The target is a GntR family transcriptional regulator.

Target sequence: MAKEFKDPRSPHQKIAADLRRQITRGDLPPGSKLGSTAELMEQYGGVANTTVQKALQALKAEGLLEGLPGKGVYVRQHAQRSIEPAAYMRPAGPDDPYPWVSEAAKREQVGRVQLLAVEVVVPPEEVAEALHLEDGERAVLRKQILFLDEEPTELTRSYYPLSLVEGTAVLDKKRIRGGTPALLDSMGFPPREFVDELSSEIPTEEEVVALELPKDMPVLVAFRVVYSDARRPIEVTLMTKAAHRYRMRYRLPVT

Starting minibinder: MSEERARELRRLIREALEEILEIIDEEDVDRAVQIVELDGRFYRLKFKRVGDKLLLDIARINRSFQVFIKDESDVENLEFPEDILR

Predicted starting complex, target first:
């Protein structure tokens, strides 16, 4: 009588989870063909055809599988991608593409960055606290959306204390030539270090719509605080990432 | 109420169009996107240049439709499926 846990998910969710694990672990490598629907039905204890089809549809929506008419269902090539956050903090020259674009090109992908909005706001409490703002103190919010191969991949929200950046290009509704790090440096606030707090979250409606997220797809969030000299916080960026499209890779020396 | 919501959505689309046209021209790209909010609902507005027109894809959670825009009067006369407004 040692039944200590029962998985509350539906049968098709359990099948999707098992297949996803096999794909992620490499037991079902990129380009490999899945068994027929009948074979999958038998493999999972005689489940209904509709149960298998729901599981496969979920994995197709996540970009892990694709159906080839008359051929079957296959694990997609490039089902997983790794992105190194450190590569995107490098300064760019005024005529250089965004690092997102140049890094994507190294992987033979087409990256695109688009500015969505520049607003003066009272920021969320956690942002205000991280920037050491007084109650009601305003910040400049810059919102961007990032694409890989025309698929929306990341939504960024960058906050700057208004008092720090007032009267500068940070408030302009266009690309900042040379990038924000170089601009902040020229103003006497060189970026020196940053701290990322990583989490997974249930997306907001805005995030689902903007990132074209599949049903029930979580997001990865990186909450970044950038510090200048004397560990003065100068920027907070919330990076909301489509969890099904890539992984974050970190290479950290132990010493 | 649907008529008032449609009027406001047309206004938001018109504002997005002005912004998008500047982005397309300044960045030398053929497409751009904007996310707008109306009454707690979020709409994704995707614009793509097709010849002398723009293709606008309007999407919410689980619903989208497309229209061609040649000028701002097409936005002023734009009608929406009920489930886009609801």
């Amino acid at each position: 009588m040692a039944k200590e846990f029962k998985d509350p998910r539906s049968p098709h969710q359990k099948i999707a989870a098992d297949l996803r694990r096999q794909i992620t672990r490499g037991d079902l490598p990129p380009g490999s063909k899945l068994g027929s629907t009948a074979e999958l039905m038998e493999q999972y204890g005689g489940v209904a055809n509709t149960t298998v089809q729901k599981a496969l549809q979920a994995l197709k929506a996540e970009g892990l599988l694709e159906g080839l008419p008359g051929k079957g269902v296959y694990v997609r090539q490039h089902a997983q991608r790794s992105i190194e956050p450190a590569a995107y903090m490098r300064p760019a020259g005024p005529d250089d593409p965004y690092p997102w674009v140049s890094e994507a090109a190294k992987r033979e992908q087409v990256g695109r960055v688009q500015l969505l909005a520049v607003e003066v706001v009272v920021p969320p409490e956690e942002v205000a606290e991280a920037l050491h703002l007084e109650d009601g103190e305003r910040a400049v919010l810059r919102k961007q959306i990032l694409f890989l191969d025309e698929e929306p991949t990341e939504l960024t929200r960058s906050y700057y204390p208004l008092s720090l950046v007032e009267g500068t290009a940070v408030l302009d509704k266009k690309r900042i030539r040379g990038g924000t790090p170089a601009l902040l440096d020229s103003m006497g606030f060189p970026p020196r270090e940053f701290v990322d707090e990583l989490s997974s979250e249930i997306p907001t409606e805005e995030e689902v719509v903007a990132l074209e997220l599949p049903k029930d797809m979580p997001v990865l969030v990186a909450f970044r605080v950038v510090y200048s000299d004397a560990r003065r916080p100068i920027e907070v960026t919330l990076m909301t990432k489509a969890a099904h499209r890539y992984r974050m890779r970190y290479r950290l020396p132990v010493t | 109420m649907s008529e008032e919501r449609a009027r406001e959505l047309r206004r938001l689309i018109r504002e997005a169009l002005e912004e998008i046209l500047e982005i397309i021209d300044e960045e030398d790209v053929d497409r751009a996107v904007q996310i707008v909010e109306l009454d707690g609902r979020f709409y994704r507005l995707k614009f793509k240049r097709v010849g002398d027109k723009l293709l606008l894809d309007i999407a919410r959670i689980n619903r989208s439709f497309q229209v061609f825009i040649k000028d701002e009067s097409d936005v002023e006369n734009l009608e929406f499926p009920e489930d886009i407004l609801r």

Every structure and every effect on binding described here is computed, not measured.

## Mutant 1

Tell me, do the binder replacements Phe42→Trp, Tyr43→Phe and Ile61→Leu compromise binding?

Prediction: They don't; they strengthen it. Trp42 keeps phenylalanine's backbone hydrogen bond to target Glu205 and lies against the same helical patch of Glu205, Glu206 and Val209, perhaps covering it better. Binder position 43 stays marginal, Leu61 loses contact with target Val208, and binder Arg60 gains a salt bridge to Glu205. No single replacement can take the credit, and all three carry forward in the best design so far.

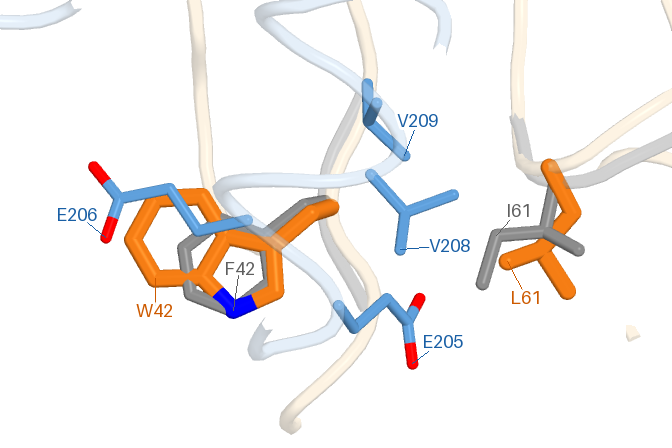
Phe42→Trp and Ile61→Leu, with old side chains gray and new ones orange, beside target Glu205, Glu206, Val208 and Val209 in blue. The close-ups each come from a single predicted structure, whose polar contacts are dashed; the text goes by what most predictions agree on, which may be fewer bonds.

## Mutant 2

Is binding lost with Arg31→Gly and Arg60→Met?

Prediction: No, it's roughly preserved. The binder gives up Arg31's packing against target Glu150 and Arg60's salt bridge, while its Leu61 reaches target Val208. Neither arginine seems essential, but the best design so far stays unchanged.

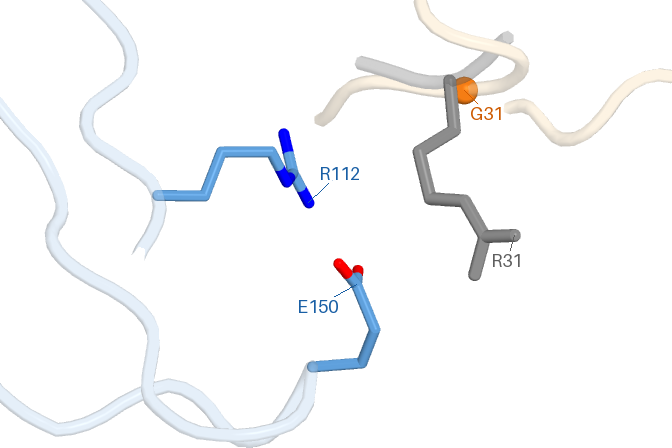
Arg31→Gly beside target Arg112 and Glu150.

## Mutant 3

If Arg44→Tyr and Arg60→Val were made, would binding suffer?

Prediction: Yes, it would. On the binder's second strand, Tyr44 touches target Ile145, Val209, Ala210 and Glu212, but both arginines' salt bridges disappear. Since mutant 2 tolerates losing Arg60, the bridge from Arg44 to Glu212 is the likelier cost.

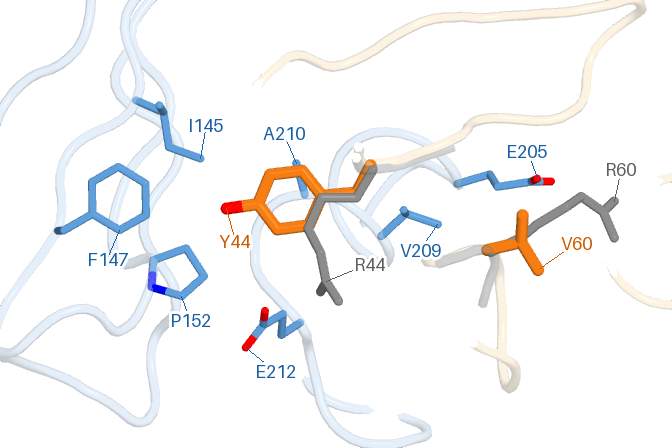
Arg44→Tyr and Arg60→Val with target residues including Glu205, Val209 and Glu212.

## Mutant 4

Tell me whether Gly40→Ala, Lys46→Phe and Leu61→Ile compromise binding.

Prediction: Yes, severely. The binder cannot be placed reliably, so contacts offer no explanation. Ile61 is tolerated in the starting design, which casts suspicion on the loss of the loop glycine or of Lys46, a partner of target Glu212.

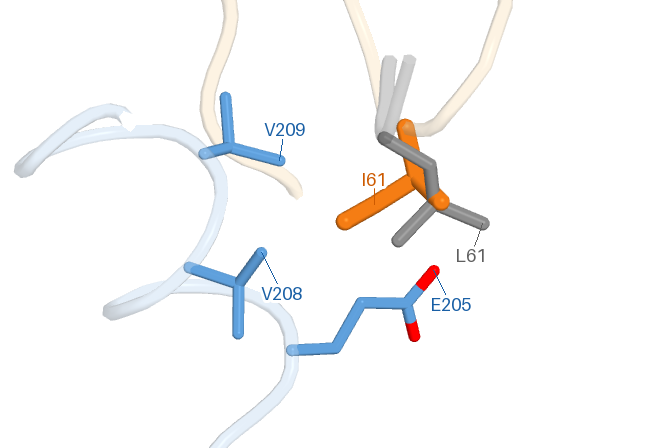
Leu61→Ile near target Glu205, Val208 and Val209.

## Mutant 5

Is binding lost with Glu26→Gln, Ile35→Pro and Lys46→Tyr?

Prediction: Yes, binding declines. Pro35 rests against target Leu116 and Ala210, but neighbouring binder Gln34 loses its hydrogen bond to Leu116's backbone, possibly because proline distorts the first strand. Tyr46 forfeits the salt bridge to target Glu212, and Gln26 loses an already faint contact.

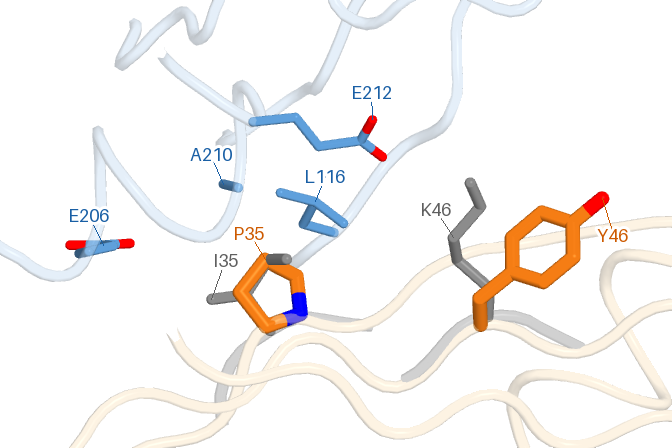
Ile35→Pro and Lys46→Tyr with target Leu116, Glu206, Ala210 and Glu212.

## Mutant 6

If we made Glu26→Tyr, Ile35→Met and Arg44→Glu, would binding suffer?

Prediction: Yes, it would weaken. Tyr26 gains contacts with target Lys174 and Arg177, and Met35 extends its reach to target Leu116 and Val209. However, Glu44 puts a negative charge beside target Glu212, and turning attraction into repulsion probably outweighs those gains.

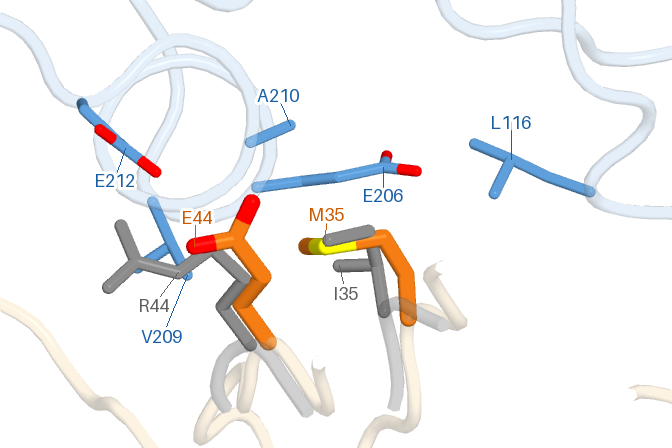
Ile35→Met and Arg44→Glu with target residues including Leu116, Val209 and Glu212.

## Mutant 7

Tell me if Val33→Leu, Lys46→Ile and Arg60→Tyr compromise binding.

Prediction: Yes, badly. Leu33 keeps the backbone hydrogen bond to target Gln114 and the contact with Phe147, but loses Ile145; valine's branching close to the backbone may suit this strand position better. The salt bridges from binder positions 46 and 60 also go, as does binder Ile23's packing against Gln114.

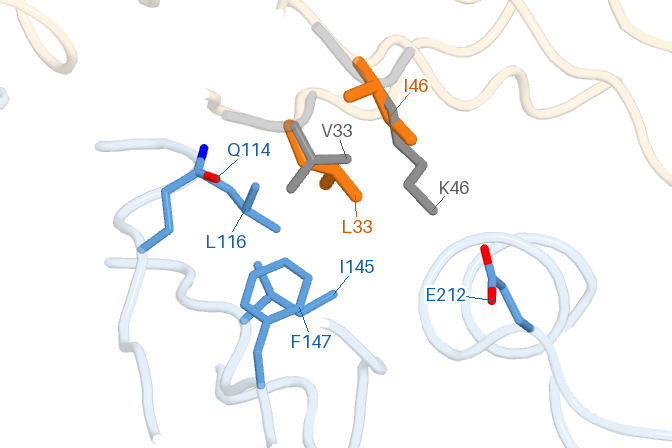
Val33→Leu and Lys46→Ile with target residues including Ile145, Phe147 and Glu212.

## Mutant 8

Is binding lost with Arg31→Lys, Gln34→Thr and Ile35→Thr?

Prediction: Yes, it falls steeply, although Lys31 forms a salt bridge with target Glu150. Thr34 is probably too short to make glutamine's hydrogen bond to target Leu116, and Thr35 offers target Ala210 a less hydrophobic surface. Binder Ile23 again parts from target Gln114.

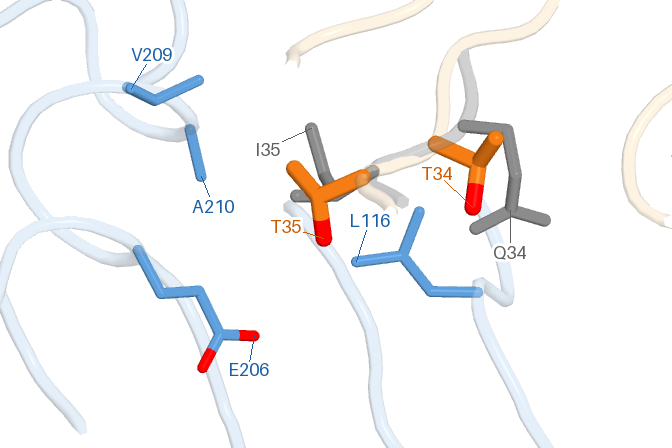
Gln34→Thr and Ile35→Thr near target Leu116, Glu206, Val209 and Ala210.

## Mutant 9

If Gly40→Ile and Leu61→Lys were made, would binding suffer?

Prediction: Yes, greatly. Both loop positions previously lie by target Glu205, but now no dependable bound arrangement emerges, leaving no contacts to interpret. As in mutant 4, the loop may need a backbone shape that glycine adopts most easily.

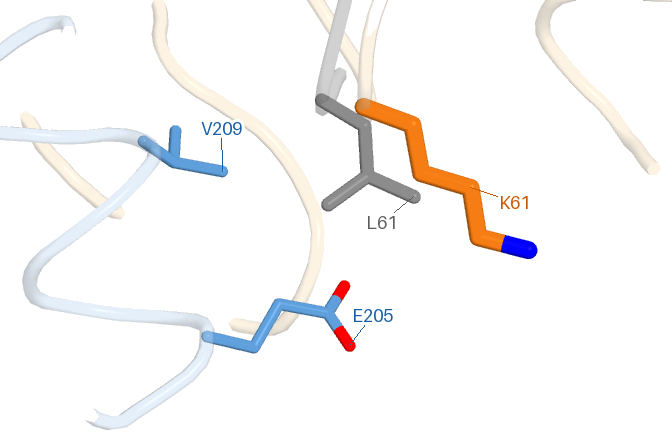
Leu61→Lys near target Glu205 and Val209, with the mutant overlaid on the earlier design's pose.

## Mutant 10

Tell me, do Ala32→Tyr, Val33→Trp and Gln34→Val compromise binding?

Prediction: Yes, severely. Tyr32 leans on target Gln114, and Trp33 adds target Pro152 and Glu212 to valine's contacts. Yet Val34 loses the hydrogen bond to target Leu116, and binder Ile23 leaves Gln114. Extra bulk apparently cannot make up for these interactions.

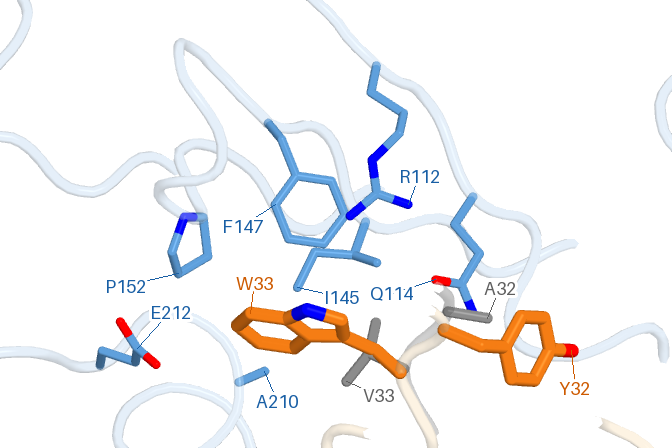
Ala32→Tyr and Val33→Trp with target residues including Gln114, Ile145, Phe147 and Pro152.

## Mutant 11

Is binding lost with Gly40→Ser, Phe43→Met and Arg60→Leu?

Prediction: Yes, it declines sharply. The new side chains only graze the target, Arg60's salt bridge is gone, and the binder shifts. Its Val33 backbone now bonds to target Arg112 and Glu150 instead of Gln114, and its Gln34 releases target Leu116. Losing Gly40 is again a plausible cause.

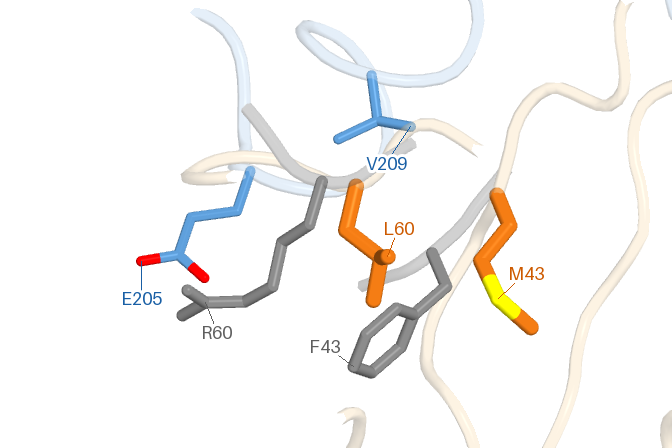
Phe43→Met and Arg60→Leu near target Glu205 and Val209.

## Mutant 12

If we made Glu19→Phe and Arg31→Trp, would binding suffer?

Prediction: No, it would actually improve. On the binder's helix, Phe19 covers target Leu115 and Leu116, a hydrophobic patch that glutamate hardly reaches. Trp31 keeps contact with target Glu150, adds Arg112 and Phe147, and makes a backbone hydrogen bond to Arg112. That arginine also gains a salt bridge from binder Glu27 and packing from binder Val29, although binder Lys46 loses its bridge to target Glu212. Both replacements join the best design so far, their separate contributions unknown.

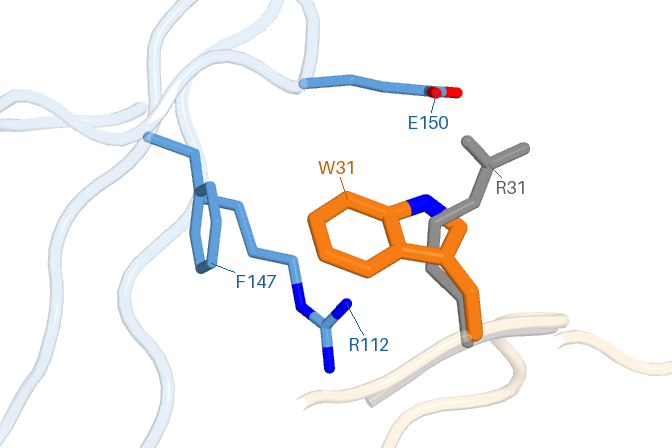
Arg31→Trp beside target Arg112, Phe147 and Glu150.

## Mutant 13

Tell me whether Trp31→Lys, Gln34→Ile and Lys46→Asn compromise binding.

Prediction: Yes, heavily. Lys31 merely brushes target Arg112 and Glu150, binder Glu27 and Val29 let go of Arg112, and Ile34 lacks the hydrogen bond to target Leu116. Lys46 is already peripheral, so its replacement probably matters least.

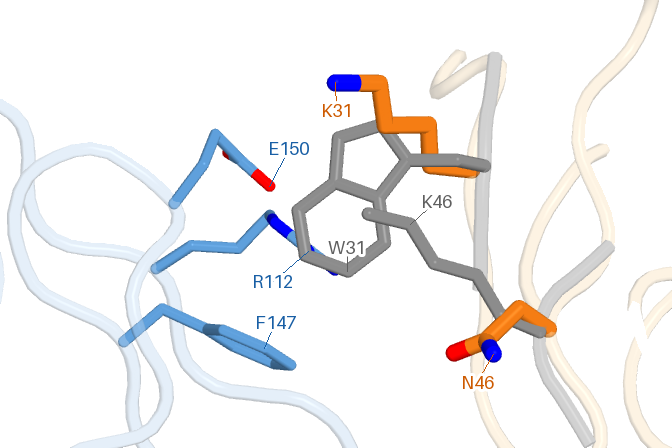
Trp31→Lys and Lys46→Asn with target Arg112, Phe147 and Glu150.

## Mutant 14

Is binding lost with Phe19→Pro, Val29→Leu and Arg60→Phe?

Prediction: Yes, binding declines. Pro19 abandons target Leu115 and Leu116 and may disturb the binder's helix. Leu29 still meets target Arg112, but the salt bridges from binder Glu27 and Arg60 disappear.

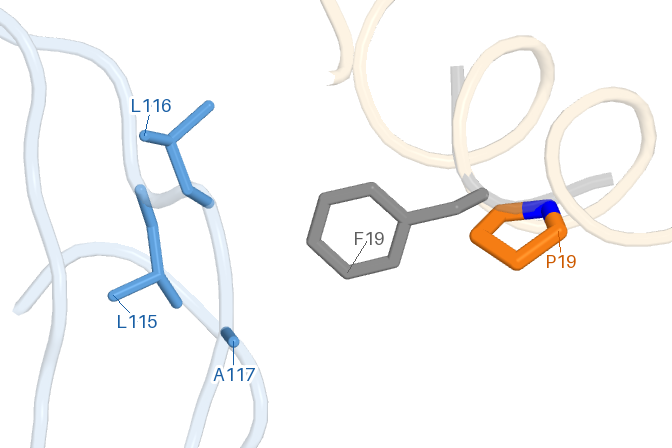
Phe19→Pro near target Leu115, Leu116 and Ala117.

## What the target wants

The best design overall is mutant 12, which carries Glu19→Phe, Arg31→Trp, Phe42→Trp, Tyr43→Phe and Ile61→Leu. It is predicted to bind far better than the starting design, with a confidently modelled interface.

Final sequence: MSEERARELRRLIREALEFILEIIDEEDVDWAVQIVELDGRWFRLKFKRVGDKLLLDIARLNRSFQVFIKDESDVENLEFPEDILR

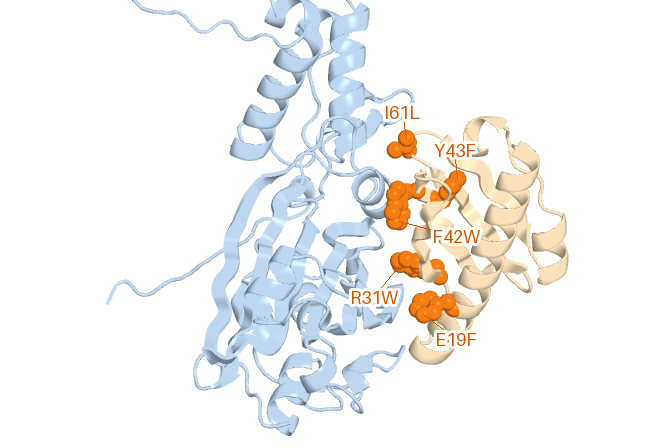
The final complex, with the target pale blue, the binder pale orange and side chains that differ from the start as orange spheres.

Along the target's strands, the predictions favor aromatic binder residues: Phe19 over Leu115 and Leu116, and Trp31 against Arg112 and Phe147. They also favor keeping the binder's compact Val33, hydrogen-bonding Gln34 and hydrophobic Ile23 and Ile35. Around the target's helix, they favor a large aromatic at binder position 42 and a positive Arg44 facing target Glu212. The salt bridges from binder Lys46 and Arg60 look more dispensable.

Because replacements always come in groups, these preferences are inferences. The predictions argue against replacing binder Gly40, putting proline in the contacting helix or strand, placing a negative charge at position 44, or trading Gln34's hydrogen bond for extra packing.